Nanobody variants against a fibronectin type-III domain of human usherin

A tryptophan on one strand of this usherin domain offers a binder a broad aromatic face and a ring NH for hydrogen bonding. All structures and binding changes here are a model's predictions, not observations.

Target: EVSPPDLWAVSATQMNVCWSPPTVQNGKITKYLVRYDNKESLAGQGLCLLVSHLQPYSQYNFSLVACTNGGCTASVSKSAWTMEALPE

Starting nanobody: QVKLQESGGGLVQPGGSLRLSCASSVPISSFKFMGWYRQAPGKQRELVAGIFSSGGTNYADSVKGRFTISRDDAKNTVFLQMNSLTTEDTAVYYCNAPLKIGDDFNPYWGQGTQVTVSS

Backbone model:
Amino acid sequence: EVSPPDLWAVSATQMNVCWSPPTVQNGKITKYLVRYDNKESLAGQGLCLLVSHLQPYSQYNFSLVACTNGGCTASVSKSAWTMEALPE
Amino acid sequence: QVKLQESGGGLVQPGGSLRLSCASSVPISSFKFMGWYRQAPGKQRELVAGIFSSGGTNYADSVKGRFTISRDDAKNTVFLQMNSLTTEDTAVYYCNAPLKIGDDFNPYWGQGTQVTVSS
């Protein structure tokens, strides 16, 4: 089972997504992916991803995908809001 | 209240080195993660390097092998050693740490330190 990532906004358009390796891996982790908004972003073997080009003052749901050579498992989603931006 | 203060920026020639410091007003063991971010004019902020309280580290591909993040809990300070600098490394460098309060993480930022790589 893969735990959901930790989330915090760093701006109105960027979200920091960080995680710890799963306690029970059942193999060697070959990659991590971050899923959000019907997209997947490759995080490789890293433990953080700064997700960019988001909309201000918007809620996003993120899940972590951890993979071994035996396959991939996704976490449940966790949500967070981006920051407000100056009005235009 | 949590305060982070960056230092160590400046002007350096290509190929040179700088060491940035981020001093914390509270024990850095309070943070699960501390990170260095940078922002060049006209660009979005990017994560450069991070260090977890467990000792794990994370680096942007563009700085791997050149930059090293480290921590000194006794000094309440996180460091970024920057070697083999290029003009592409010119930016304001920010220190950031999220503090967990309840179910949420509250991010704390320093004011930034300018790094300029120019011949």

Numbering runs sequentially along each chain, without an antibody scheme. Swaps are always in the nanobody, and each variant is compared with the template, the best design so far.

Variant 1. CDR2 phenylalanine 52, lying against target Cys18, Leu47 and Cys48, goes to tyrosine, and CDR3 asparagine 96, hydrogen-bonded to target Trp8, to aspartate. The pair is predicted to be harmful and is dropped. No reliable pose emerges, though burying a charge beside Trp8 may be costly.

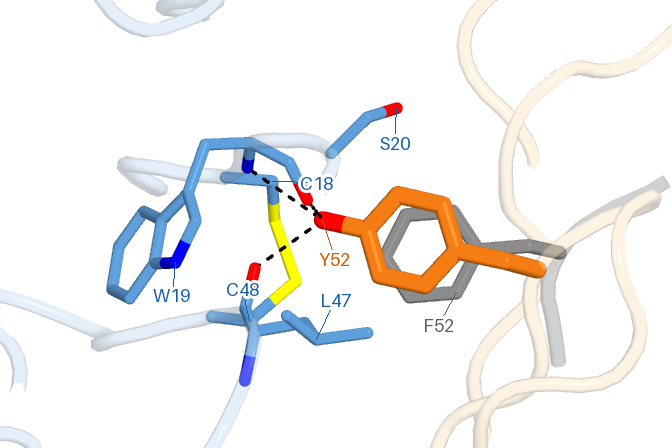
Phenylalanine 52 to tyrosine near target Cys18, Leu47 and Cys48, with the old side chain gray, the new one orange and the target blue. Each close-up shows one of several predicted models, with close polar atoms joined by dashes; the discussion ignores those that don't recur across predictions.

Variant 2. Three CDR3 neighbours of target Trp8 change: asparagine 96 to leucine, proline 98 to valine, and phenylalanine 105, which also touches target Asp6, to threonine. Predicted affinity is higher, making this the template. Leu96 and Val98 pack on Trp8, while Thr105 only grazes the strand. Framework Tyr37 now hydrogen-bonds to Trp8 and, with Arg45, reaches target Val10. Aliphatic cover for the ring, with a new polar partner, plausibly helps.

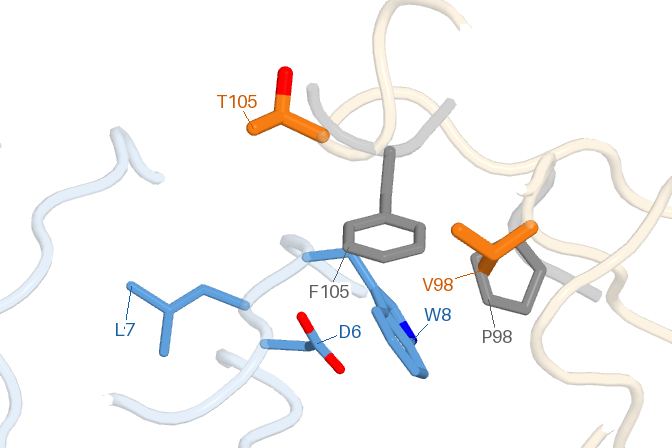
Phenylalanine 105 to threonine and proline 98 to valine beside target Asp6, Leu7 and Trp8.

Variant 3. The swaps are phenylalanine 52 to valine, asparagine 58 to methionine, and the lightly engaged threonine 105 to leucine. In CDR2, Asn58 hydrogen-bonds to the backbone of target Leu47 and Cys48. The set is expected to hurt and is discarded. The pose is uncertain, but methionine's side chain cannot donate those bonds.

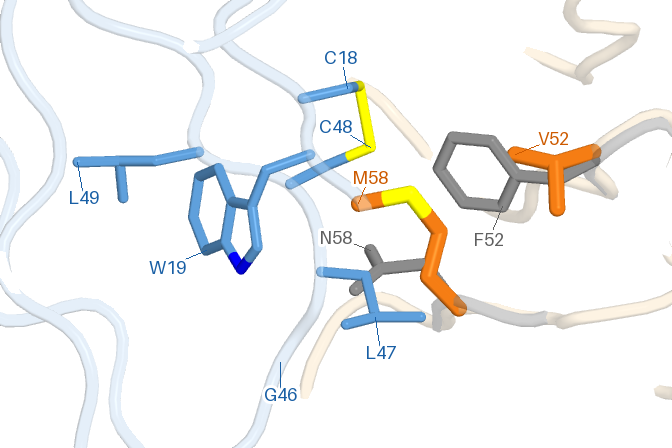
Asparagine 58 to methionine and phenylalanine 52 to valine, overlaid on the template pose near target Leu47 and Cys48.

Variant 4. CDR1 phenylalanine 33, spanning target Trp8, Cys18 and Cys48, goes to leucine, with phenylalanine 52 to tryptophan beside the same cysteines and valine 98 to tryptophan at Trp8. Predicted affinity is far lower, so the template stays. No dependable pose results; two bulky rings may crowd the site.

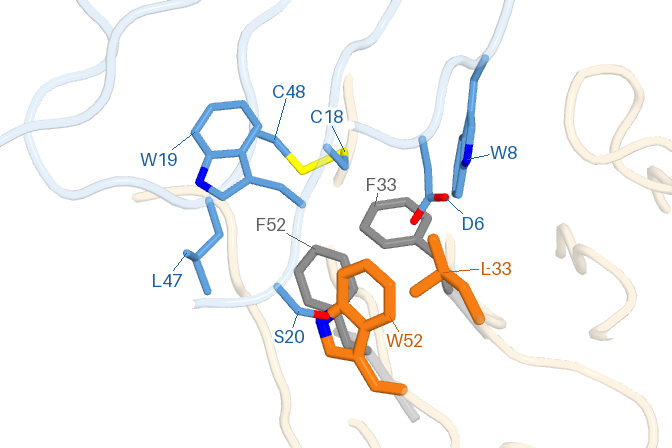
Phenylalanine 52 to tryptophan and phenylalanine 33 to leucine near target Trp8, Cys18 and Cys48.

Variant 5. Asparagine 58 to tryptophan replaces the partner of the target's Leu47 and Cys48 backbone, and aspartate 103 to glutamine alters a CDR3 residue without lasting contact. This is predicted to weaken binding greatly and is set aside. With no trustworthy pose, the cause is unclear.

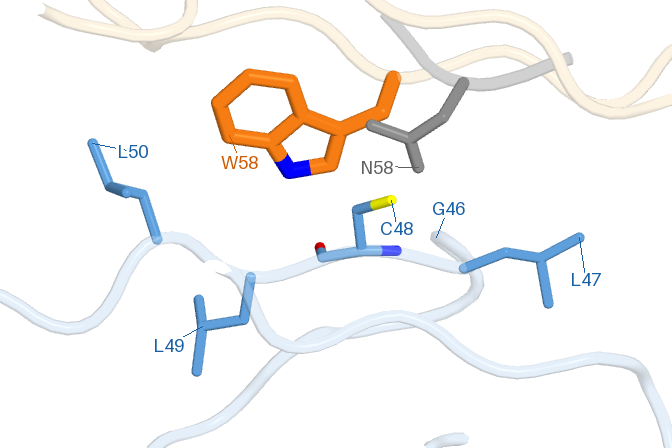
Asparagine 58 to tryptophan near target Gly46, Leu47 and Cys48.

Variant 6. Asparagine 58 to tryptophan and aspartate 103 to glutamine return, joined by asparagine 106 to tyrosine, another CDR3 position without lasting contact. The trio is predicted to strengthen binding and becomes the template. Trp58 covers target Gly46 through Cys48 and hydrogen-bonds to the Cys48 backbone, while Gln103 bonds to target Lys78. Nanobody Lys100 forms a salt bridge with target Asp6, despite nearing Lys78, and nanobody Asp104 loses both its repulsion with Asp6 and its bridge to Lys78. Only Tyr106 separates this from variant 5, yet it has no steady target contact; it may act through loop shape.

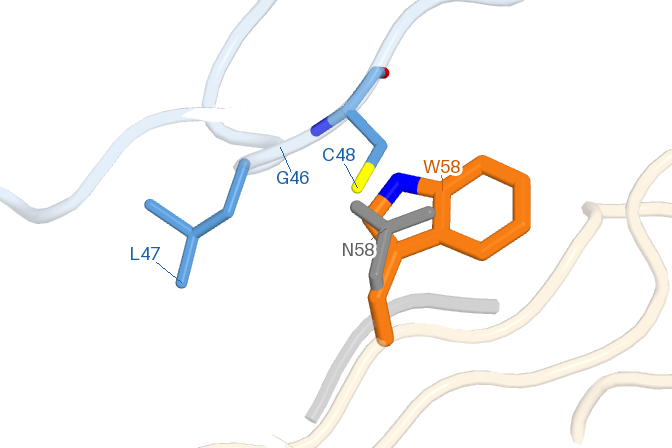
Asparagine 58 to tryptophan against target Gly46, Leu47 and Cys48.

Variant 7. Threonine 105, now touching target Asp6 and hydrogen-bonding to the Leu7 backbone, goes to isoleucine, and CDR3 proline 107, resting on target Trp8, to asparagine. The pair is expected to hurt badly and is dropped. No pose is convincing, but losing a hydroxyl and a rigid ring could loosen the loop.

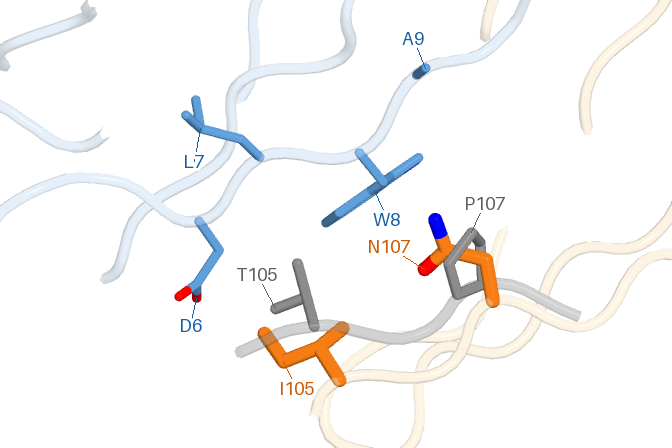
Threonine 105 to isoleucine and proline 107 to asparagine, overlaid on the template pose along target Asp6 through Ala9.

Variant 8. Leucine 96 to methionine and valine 98 to tryptophan alter the cover of target Trp8, while glutamine 103 to tryptophan replaces a partner of target Lys78. Predicted affinity falls sharply, and the template stands. The pose is unresolved, with excess bulk a possible cause.

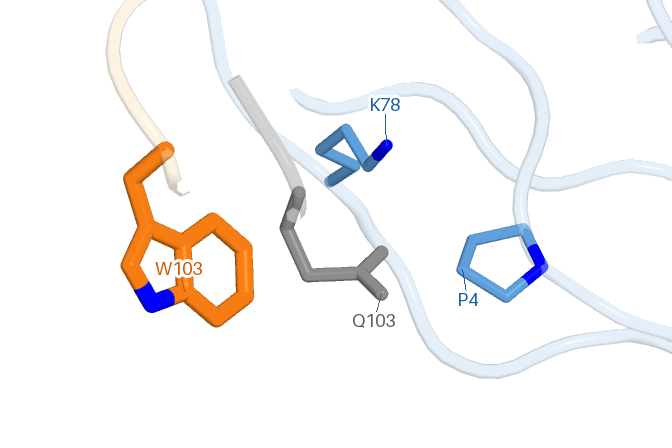
Glutamine 103 to tryptophan, overlaid on the template pose near target Pro4 and Lys78.

Variant 9. Leucine 96, packed on target Trp8, goes to glutamate, and threonine 105, bonded to the target's Leu7 backbone, to asparagine. This is predicted to be very harmful and is not kept. Asn105 preserves the backbone bond and Glu96 hydrogen-bonds to Trp8, but Tyr37 loses its own bond to that ring and its packing on target Asn16, and Arg45 leaves target Val10. As in variant 1, an acid at 96 may cost more to bury than it repays.

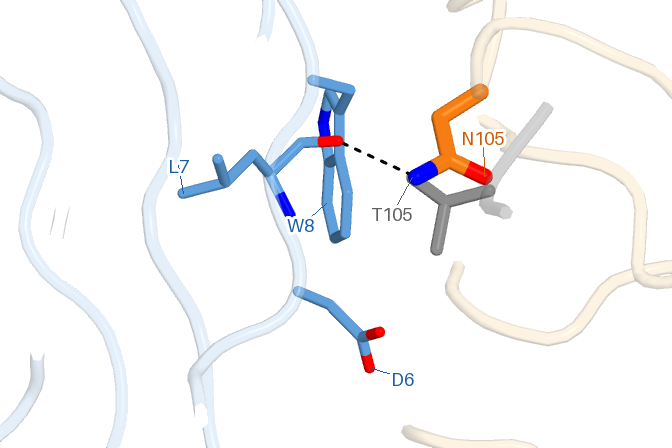
Threonine 105 to asparagine beside target Asp6, Leu7 and Trp8.

Variant 10. Phenylalanine 52 to isoleucine and tryptophan 58 to histidine replace two rings lying on target Leu47 and Cys48. The pair is predicted to be helpful and gives the new template. Ile52 packs on target Ser20 and Leu47, and His58 hydrogen-bonds to the backbone of both Leu47 and Cys48. The nanobody's framework Leu47 gains packing on target Leu50, though Gln103 keeps only its backbone bond to target Lys78. The smaller side chains may allow closer seating.

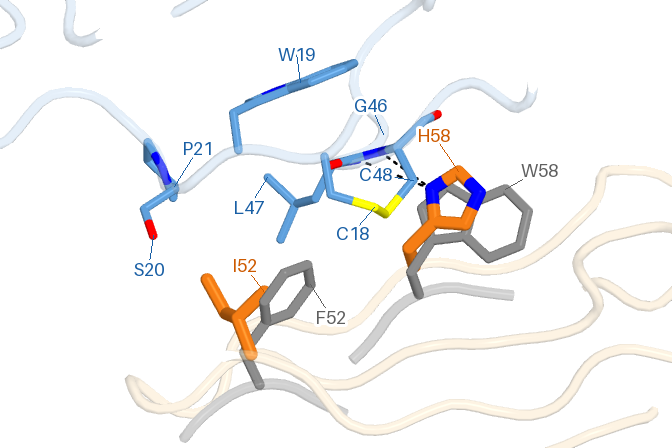
Tryptophan 58 to histidine and phenylalanine 52 to isoleucine near target Ser20, Leu47 and Cys48.

Variant 11. Phenylalanine 33 to arginine changes the ring on target Trp8 and the cysteines. Glycine 56 to alanine and histidine 58 to glutamate change CDR2 residues that respectively brush and bond to target Leu47. Predicted affinity is much lower, and the variant is discarded. Arg33 keeps the packing and adds a salt bridge to target Asp6 and a bond to the Trp19 backbone. Glu58 still bonds to the target backbone, and Ala56 barely makes contact. However, the Tyr37 bond to Trp8 and the packing on target Leu50 disappear. Charges on this largely nonpolar patch may outweigh the added bonds.

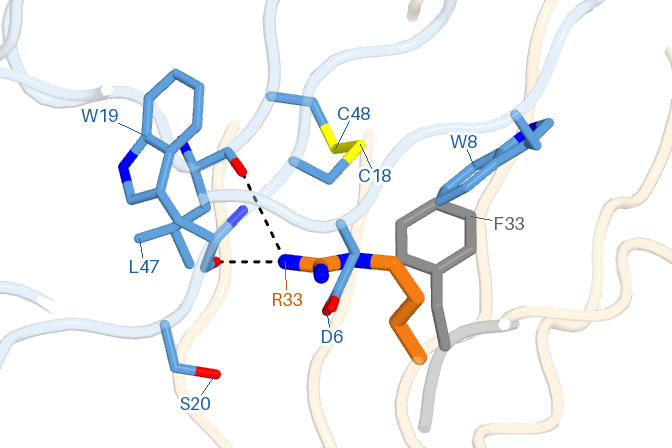
Phenylalanine 33 to arginine near target Asp6, Trp8, Cys18 and Trp19.

Variant 12. CDR1 lysine 32, salt-bridged to target Asp6, goes to histidine, with isoleucine 52 to methionine and histidine 58 to isoleucine, both at target Leu47. These are predicted to weaken binding severely, leaving the template unchanged. His32 hydrogen-bonds to Asp6 without a salt bridge, Met52 loses steady contact, and Ile58 merely packs on target Cys48. Framework packing on target Asn16, Cys48 and Leu50 also goes, suggesting several anchors loosen together.

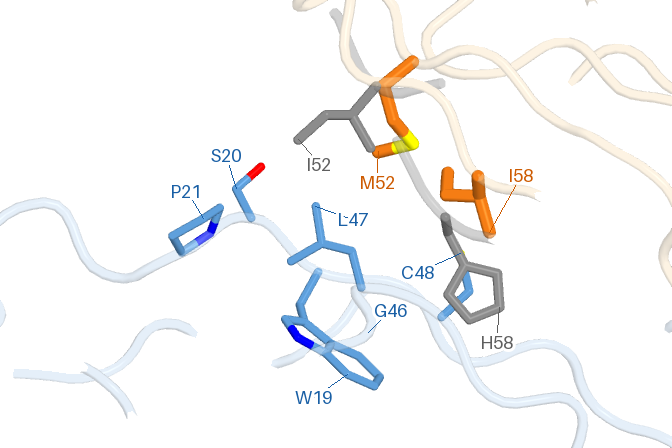
Isoleucine 52 to methionine and histidine 58 to isoleucine near target Ser20, Leu47 and Cys48.

Variant 13. Isoleucine 52 to phenylalanine and glutamine 103 to aspartate restore starting residues near target Leu47 and Lys78, while histidine 58 to serine shortens the partner of the target backbone. The combination is expected to hurt greatly and is dropped. Phe52 regains its old packing and Asp103 keeps the backbone bond to Lys78, but Ser58 hardly reaches the target, making it the likeliest cause.

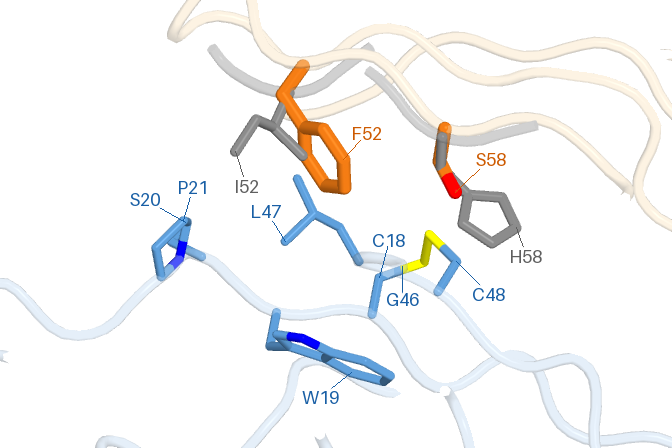
Isoleucine 52 to phenylalanine and histidine 58 to serine near target Cys18, Leu47 and Cys48.

Variant 14. Isoleucine 52, on target Ser20 and Leu47, goes to leucine, and proline 107, on target Trp8, to lysine. Predicted affinity drops steeply, so neither is kept. No reliable pose forms; as in variant 7, losing the proline may unsettle CDR3.

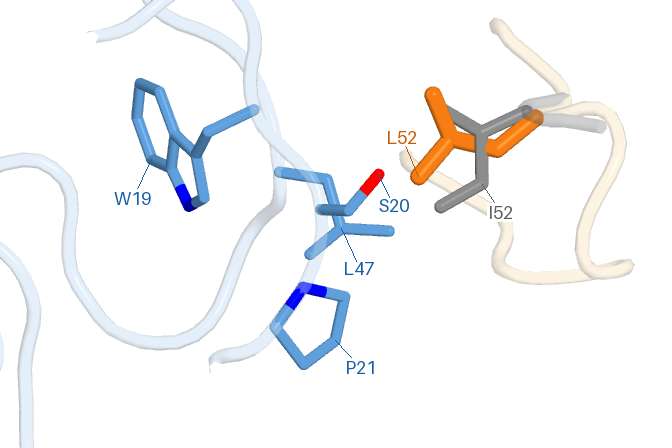
Isoleucine 52 to leucine, overlaid on the template pose near target Ser20 and Leu47.

Variant 15. Valine 98 to tryptophan, lysine 100 to histidine and glutamine 103 to asparagine alter contacts with target Trp8, Asp6 and Lys78, respectively. The set is predicted to be strongly harmful and is discarded. The pose is uncertain. Trp98 again accompanies a large loss, though never alone, and histidine probably forfeits the salt bridge.

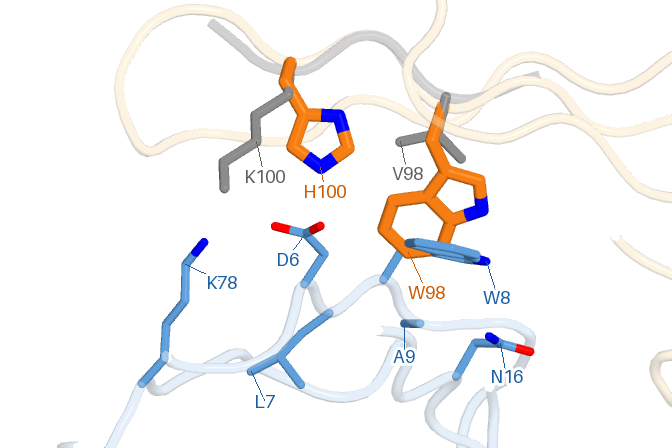
Lysine 100 to histidine and valine 98 to tryptophan, overlaid on the template pose near target Asp6, Trp8 and Lys78.

Variant 16. Glycine 56 to arginine and histidine 58 to arginine sit by target Leu47, and threonine 105 to proline by target Leu7. These are predicted to weaken binding greatly and are dropped. No credible pose appears, but the arginines may crowd CDR2, and proline lacks threonine's hydrogen-bond donors.

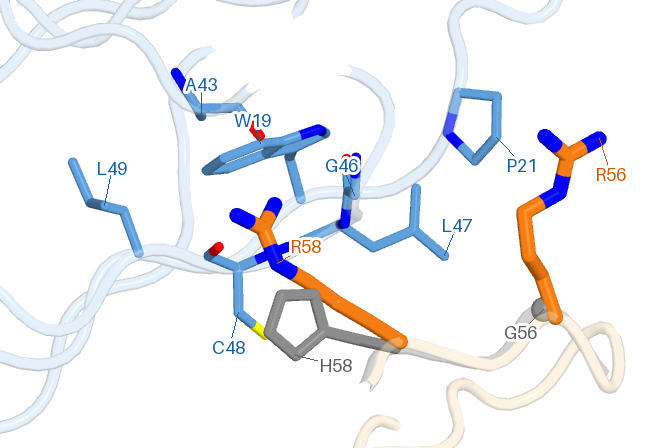
Histidine 58 to arginine and glycine 56 to arginine, overlaid on the template pose near target Gly46, Leu47 and Cys48.

The best design is variant 10, which carries the swaps of variants 2 and 6, with histidine superseding tryptophan at 58. Its predicted affinity is far higher than the starting nanobody's, and its interface is modelled with confidence.

Final nanobody: QVKLQESGGGLVQPGGSLRLSCASSVPISSFKFMGWYRQAPGKQRELVAGIISSGGTHYADSVKGRFTISRDDAKNTVFLQMNSLTTEDTAVYYCLAVLKIGQDTYPYWGQGTQVTVSS

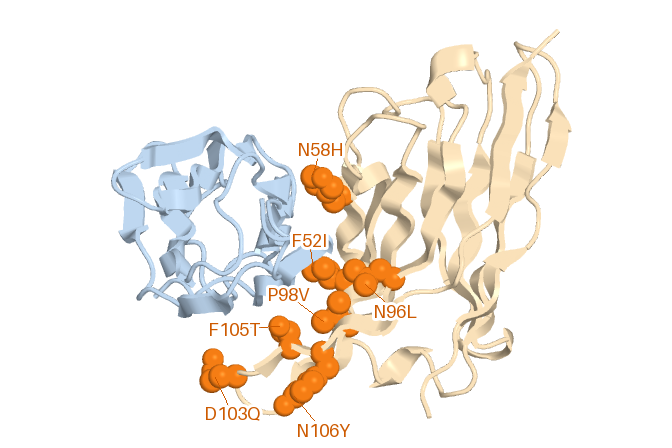
The final complex, with the target pale blue, the nanobody pale orange and side chains that differ from the start as orange spheres.

The predictions favor enclosing target Trp8 with nonpolar side chains (Phe33, Leu96, Val98 and Pro107), with Tyr37 supplying its hydrogen bond. Target Asp6 suits the positive charges of Lys32 and Lys100, and the neighbouring Leu7 backbone suits a small polar residue like Thr105. Around target Leu47 and Cys48, the preferred pairing is a hydrophobe at 52 and a neutral side chain at 58 long enough to hydrogen-bond to the backbone, best met by isoleucine and histidine. Gln103 reaches target Lys78, Tyr106 seems to help indirectly, and the framework holds target Val10, Thr13, Gln14, Asn16 and Leu50.

The predictions disfavor acids at 96, charges at 33 or 58, tryptophan at 98 and loss of Pro107, although each of these is tested only alongside other swaps.